Designing a minibinder against a low-complexity protein from Nostoc

The target is a low-complexity protein from an unclassified Nostoc.

Target sequence: MEITTEQLLTKYVAGERNFAGIDLKRATDTAGIELLKGANLRGINLRGANLHSADLKGVDLSRAELTGANLCSADLRGANLSEAILVGANLRSASLGSANLTCACLESANLIPI

Starting binder sequence: MTSKERFKRLAREVLEEEGFDEKKFDEEDMKAYEEMMVEIMDAKPMSDERIKKLIKHNFSEYLASQ

Folding the sequences together gives this model.
Amino acid sequence: MEITTEQLLTKYVAGERNFAGIDLKRATDTAGIELLKGANLRGINLRGANLHSADLKGVDLSRAELTGANLCSADLRGANLSEAILVGANLRSASLGSANLTCACLESANLIPI
Amino acid sequence: MTSKERFKRLAREVLEEEGFDEKKFDEEDMKAYEEMMVEIMDAKPMSDERIKKLIKHNFSEYLASQ
């Protein structure tokens, strides 16, 4: 299911936590708006979600379920991923500078370019 | 010891223990991987054993994709 960043935030604020398998439509280039920058997505379920090239700078993804998520080329600089489950997540070409990975689970995470 | 030096030591250990052919790894791909691993190691303390398991997984996936 494809959703926009605005739809994701609206649903999360409304209490929805299950976004497993979604395809997050990346922001258009019309304004370069970073709608998720610094957003609170604590505890979100993004298992198997397609987040390819998503702009997630400074986002709070603490305790997020990201098993098997596609984060290839995503920008996670300054993101809070503490206690996140990133088992088997695709992090190839992702930017993780200043990210918090305290207690995150990175078993079988895919990091090397192919 | 810096994370970079520690990664290089552990990656060499994995190459030797698993018998992976170092010549099959593109230099630029390995540089990019090193940079990613250093960022992760700086952000998350891990034992040598856990780092080597992650390296082994990624080297195996790389070689299978060639």

All structures and outcomes here are computed rather than measured, with each effect judged by comparing predicted interfaces.

1. The first candidate pairs D29E, in binder helix 2, with F59K, in helix 3, and it ranks far worse than the starting design, which remains the parent. In the parent, binder Asp29 rests against target Pro113 and binder Phe59 against target Ile112. With both substitutions, the model cannot place the binder reliably. Putting a charged lysine where an aromatic ring covered isoleucine is plausibly costly, but this candidate cannot separate the two effects.

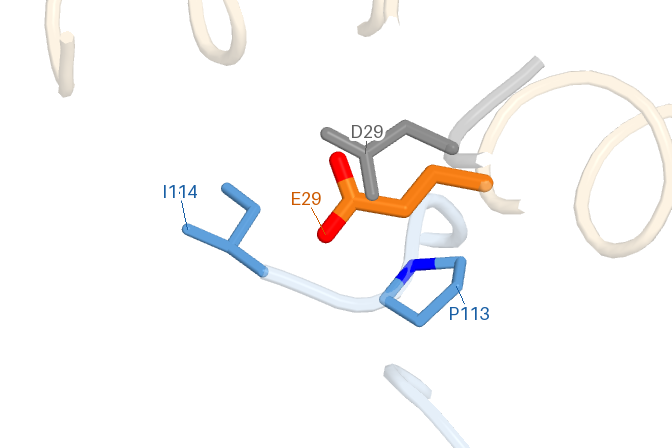
D29E near target Pro113 and Ile114, with the old side chain in gray, the new one in orange and target residues in blue. These views use one predicted model apiece and draw its polar contacts as dashes; the text counts only contacts that most of the models share.

2. With D29L, in helix 2, the candidate is predicted to bind worse. Leucine lies against target Pro113, just as aspartate does, so the losses are elsewhere. Binder Glu39 and Asn58 lose their hydrogen bonds to the backbone of target Leu96 and Ile112, respectively, and binder Lys44 leaves target Leu106. A hydrophobic group looks like a natural partner for proline, but its extra bulk may shift the binder enough to disturb distant contacts.

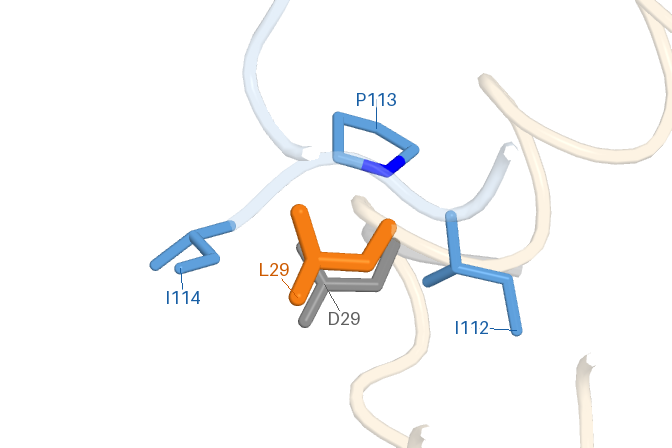
D29L with target Ile112, Pro113 and Ile114, the old binder superimposed on the new pose.

3. I40D, further along helix 2, has a strongly negative predicted effect. Binder Ile40 sits against target Leu96 and Leu111, and the aspartate version has no dependable docked structure. The likely reason is that a carboxylate must shed water to enter this spot, and leucine side chains offer neither charge nor hydrogen bonds in return.

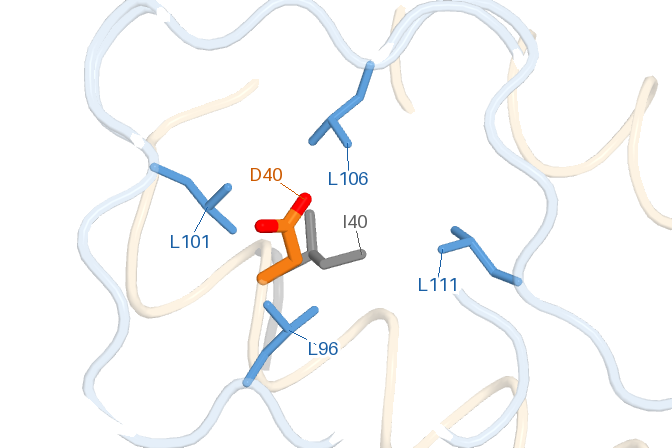
I40D overlaid on the parent's pose, with target Leu96, Leu101, Leu106 and Leu111.

4. D29E on its own ranks worse than the parent. The longer glutamate only grazes target Ile112, Pro113 and Ile114. Binder Asn58 also loses its hydrogen bond to the backbone of target Ile112, and binder Ser65 comes away from target Ile114. Since glutamate and leucine both fall short, the compact size of aspartate may be what suits this position. The drop is smaller than in candidate 1, suggesting that F59K adds damage there.

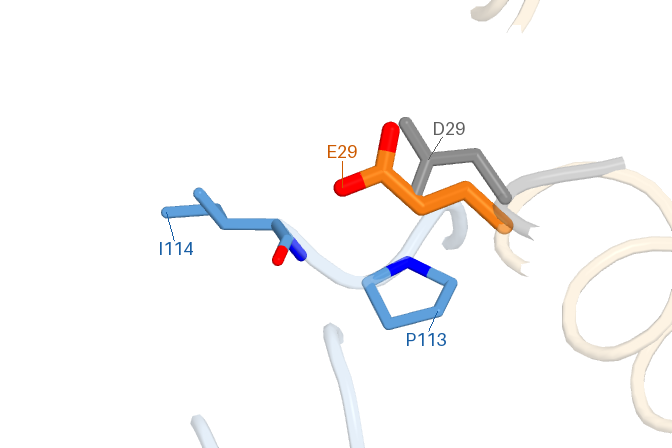
D29E beside target Pro113 and Ile114.

5. N58Y, in helix 3, makes the candidate far less likely to bind, by the model. Binder Asn58 forms hydrogen bonds with the backbone of target Ala109, Leu111 and Ile112 while nestling against the last two. With tyrosine, no trustworthy binding mode emerges. A small amide can both donate to and accept from an exposed backbone, and a large phenol ring probably cannot fit the space or reproduce that geometry.

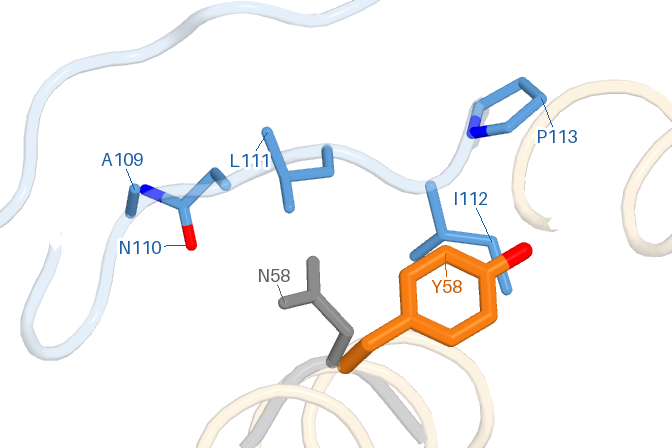
N58Y placed on the parent's pose, alongside target Ala109 through Pro113.

6. L54E, also in helix 3, is predicted to be very damaging. Binder Leu54 meets target Leu111 in the parent, whereas the candidate's placement is too uncertain to read contacts from. This resembles I40D, and the same inference applies: the hydrophobic cluster around target Leu111 is a poor home for a negative charge.

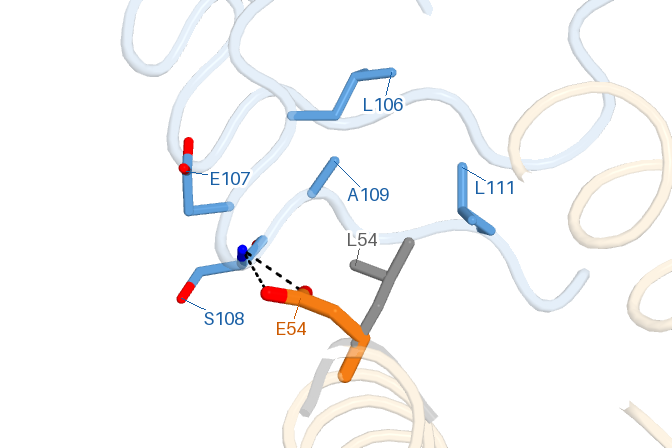
L54E with target Leu106, Glu107, Ser108, Ala109 and Leu111.

7. M36L, in helix 2, comes together with A43G, in the following loop, and the candidate ranks better, becoming the new parent. Binder Leu36 keeps methionine's contacts with target Leu96 and Leu111 but gives up target Ala94. Where binder Ala43 leaned on target Leu101, Gly43 makes a backbone-to-backbone hydrogen bond with it. Binder Glu39 also settles against target Leu96 and Gly97, and binder Ile40 reaches target Leu101. Glycine may let the loop approach more closely, and leucine may fit more snugly than flexible methionine, but neither substitution can be credited alone.

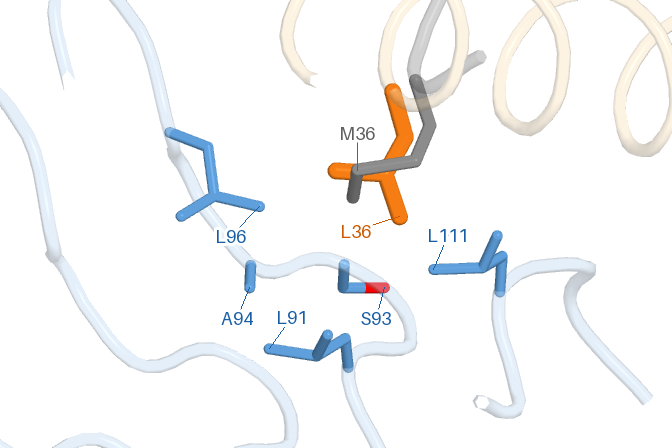
M36L among target Leu91, Ser93, Ala94, Leu96 and Leu111.

8. For H57Q, in helix 3, the predicted effect is negative. Binder His57 lies against target Ser108 and forms hydrogen bonds with that residue's backbone and with target Asn110. Glutamine merely brushes target Glu107, Ser108 and Ala109. The salt bridge from binder Arg50 to target Glu107 disappears too, as do the hydrogen bonds from binder Asn58 to the backbone of target Leu111 and Ile112. Although glutamine is polar, the rigid imidazole seems better at holding this helix in position.

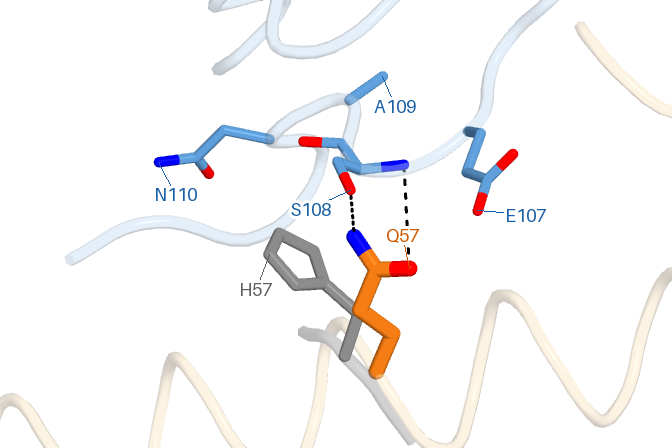
H57Q next to target Glu107, Ser108, Ala109 and Asn110.

9. The candidate carrying E39G, in helix 2, is predicted to bind far worse. Binder Glu39 forms a hydrogen bond with the backbone of target Leu96 and lies along target Leu96 and Gly97. Without that side chain, the model finds no convincing complex. Glycine also tends to destabilize helices, so both lost contacts and a looser helix could contribute.

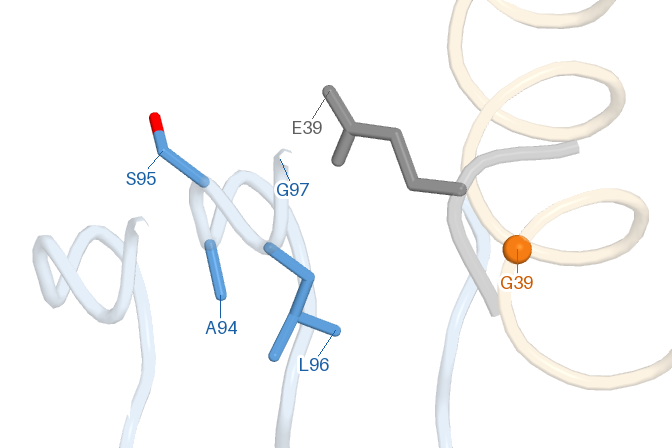
E39G with target Ala94, Ser95, Leu96 and Gly97.

10. A11S, in helix 1, is predicted to be advantageous, and it is carried forward into the parent. Neither alanine nor serine at this binder position touches the target consistently, so the contacts do not explain the gain.

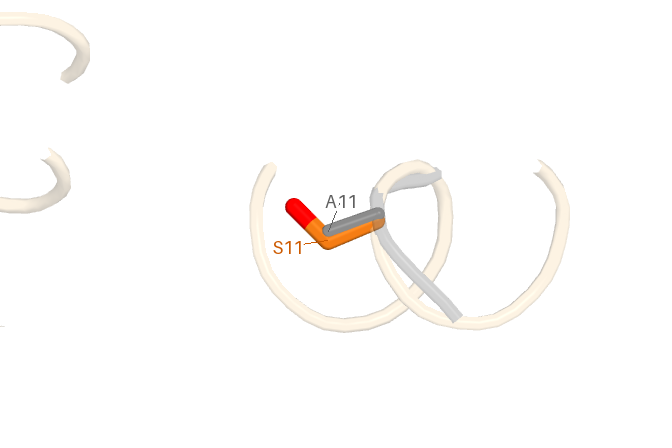
A11S in the binder, with no target residue near enough to draw.

11. L36F, in helix 2, ranks far worse than the parent. Binder Leu36 fits against target Leu96 and Leu111, but with phenylalanine the model cannot settle on a docking arrangement. Both methionine and leucine are accommodated here, so the trouble is probably shape. A broad, rigid ring may crowd a space that accepts an aliphatic chain, even though all of these residues are hydrophobic.

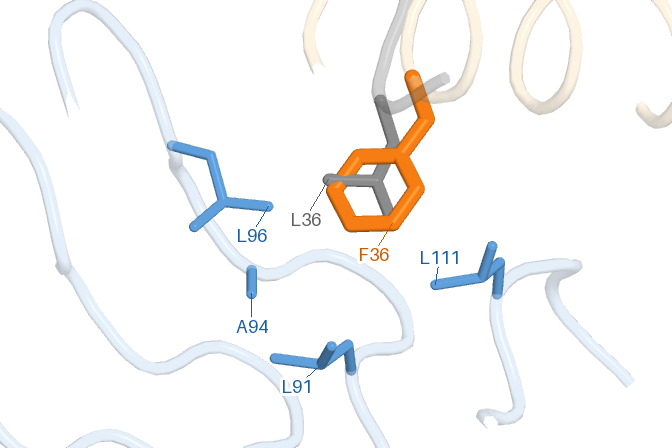
L36F among target Leu91, Ala94, Leu96 and Leu111.

12. With Y62M, in helix 3, the candidate is much less likely to bind, by the model. The ring of binder Tyr62 covers target Ile112, and the methionine version yields no reliable interface to inspect. A thin, flexible chain may be unable to replace the broad surface that tyrosine presents, although a role for the hydroxyl cannot be excluded.

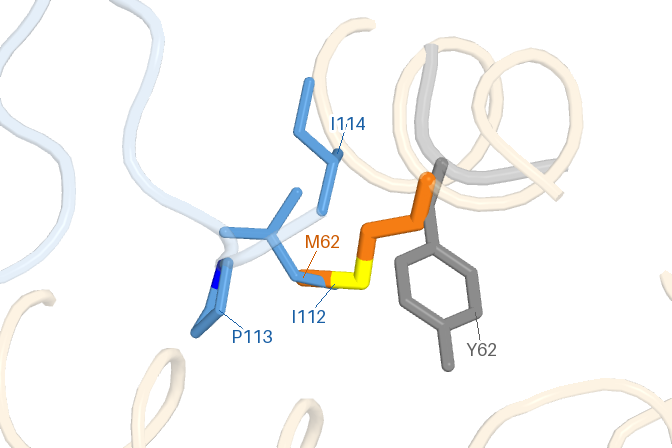
Y62M superimposed on the parent's pose, with target Ile112, Pro113 and Ile114.

13. Y33F, in helix 2, has a positive predicted effect, and this candidate takes over as parent. Binder Phe33 contacts target Leu111 and Ile112, just as tyrosine does, so no new contact accounts for the improvement. One possibility is that dropping the hydroxyl keeps the useful ring while avoiding the cost of a polar group in nonpolar surroundings.

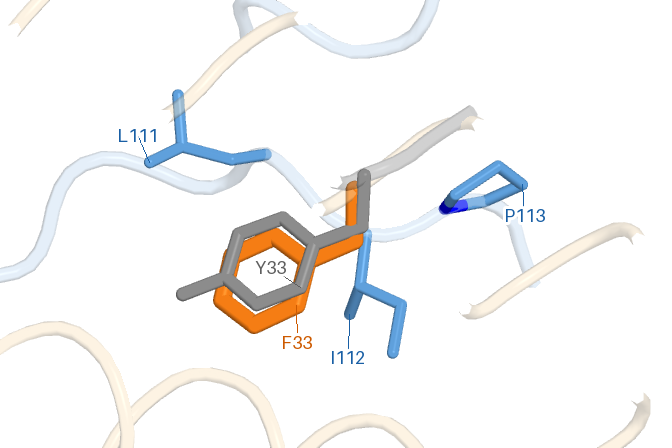
Y33F beside target Leu111, Ile112 and Pro113.

14. K44N, in the loop between helices 2 and 3, gives a candidate that is predicted to bind better and becomes the parent. Binder Lys44 touches target Leu101 and forms a hydrogen bond with the backbone of target Ala104. Asn44 stays against Leu101 but bonds to the backbone of target Ala99 and Leu101 instead, while binder Arg50 picks up the Ala104 backbone. In exchange, binder Gly43 loses its hydrogen bond to target Leu101, and binder Tyr62 loses contact with target Pro113. As at binder Asn58, a short amide appears well matched to the target's exposed main chain.

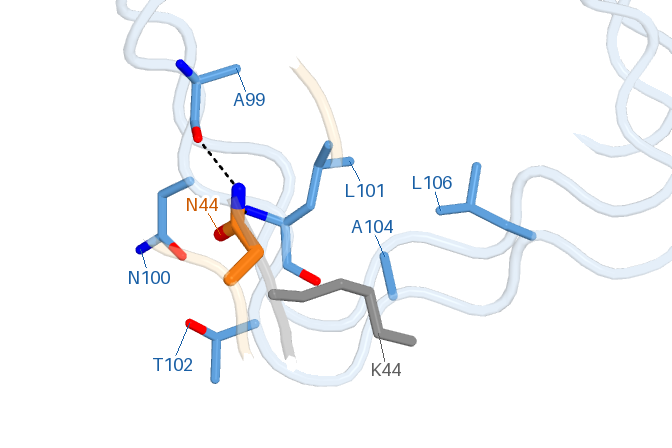
K44N with target Ala99, Asn100, Leu101, Thr102, Ala104 and Leu106.

15. R50M, in helix 3, is predicted to be tolerated, ranking about the same, so the parent keeps arginine. The hydrogen bond from binder Arg50 to the backbone of target Ala104 is gone, and methionine makes no lasting contact in its place. That bond apparently contributes little, which shows that a contact can be present in a model without being important.

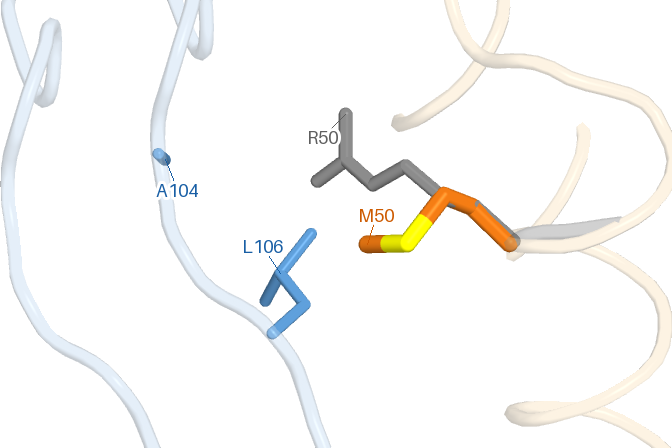
R50M near target Ala104 and Leu106.

16. L36I and I40L, made together in helix 2, leave the ranking essentially unchanged, and neither is carried forward. Binder Ile36 retains target Leu96 and Leu111 and adds target Ala94. Binder Leu40 retains target Leu101 and Leu111 but trades target Leu96 for Leu106, while binder Met37 loses target Leu111. The gains and losses may offset each other. At least as a pair, similarly sized aliphatic residues seem acceptable at these positions.

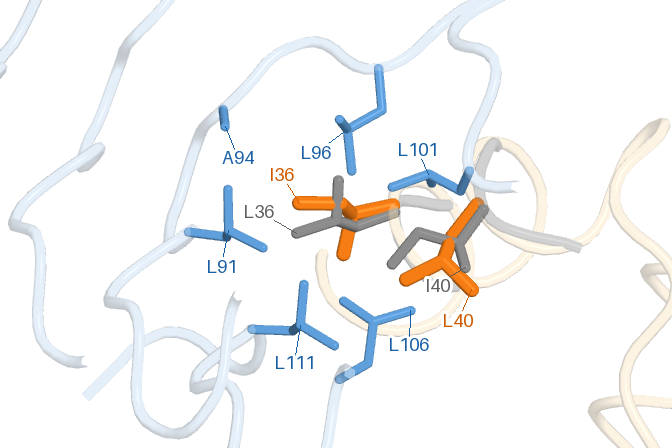
L36I and I40L among target Leu91, Ala94, Leu96, Leu101, Leu106 and Leu111.

The best design overall is candidate 14, which carries A11S, Y33F, M36L, A43G and K44N. It ranks far better than the starting design, and its interface is predicted with confidence.

Final binder sequence: MTSKERFKRLSREVLEEEGFDEKKFDEEDMKAFEELMVEIMDGNPMSDERIKKLIKHNFSEYLASQ

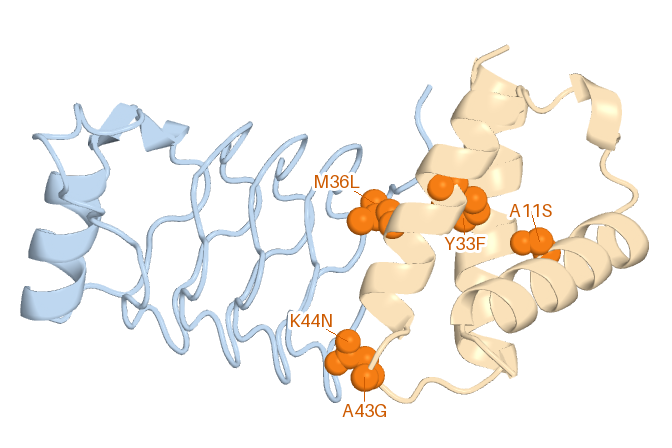
The whole final complex, with the target in pale blue, the binder in pale orange and side chains that differ from the start as orange spheres.

Against this target, the predictions favor a binder that covers the hydrophobic loop residues Leu96, Leu101, Leu111 and Ile112 while forming hydrogen bonds with the nearby backbone. The hydrophobic cover comes from medium-sized aliphatic side chains at binder positions 36, 40 and 54, and from aromatic rings at 33 and 62, with phenylalanine preferred to tyrosine at 33. The backbone is engaged by binder Glu39, Asn44, His57 and Asn58. The model also prefers compact aspartate at binder position 29 and, for unclear reasons, serine at 11. Binder Gly43 is supported only in combination with Leu36, and Arg50 appears replaceable.

The predictions argue against acidic residues at binder positions 40 and 54, large rings at 36 and 58, glycine at 39, and flexible replacements for the rings at 57 and 62. Lysine at 59 is suspect too, though it is never tested alone. Overall, they favor closely fitting nonpolar side chains over the target's leucines and isoleucines, bordered by polar groups of the right length and shape to meet its backbone.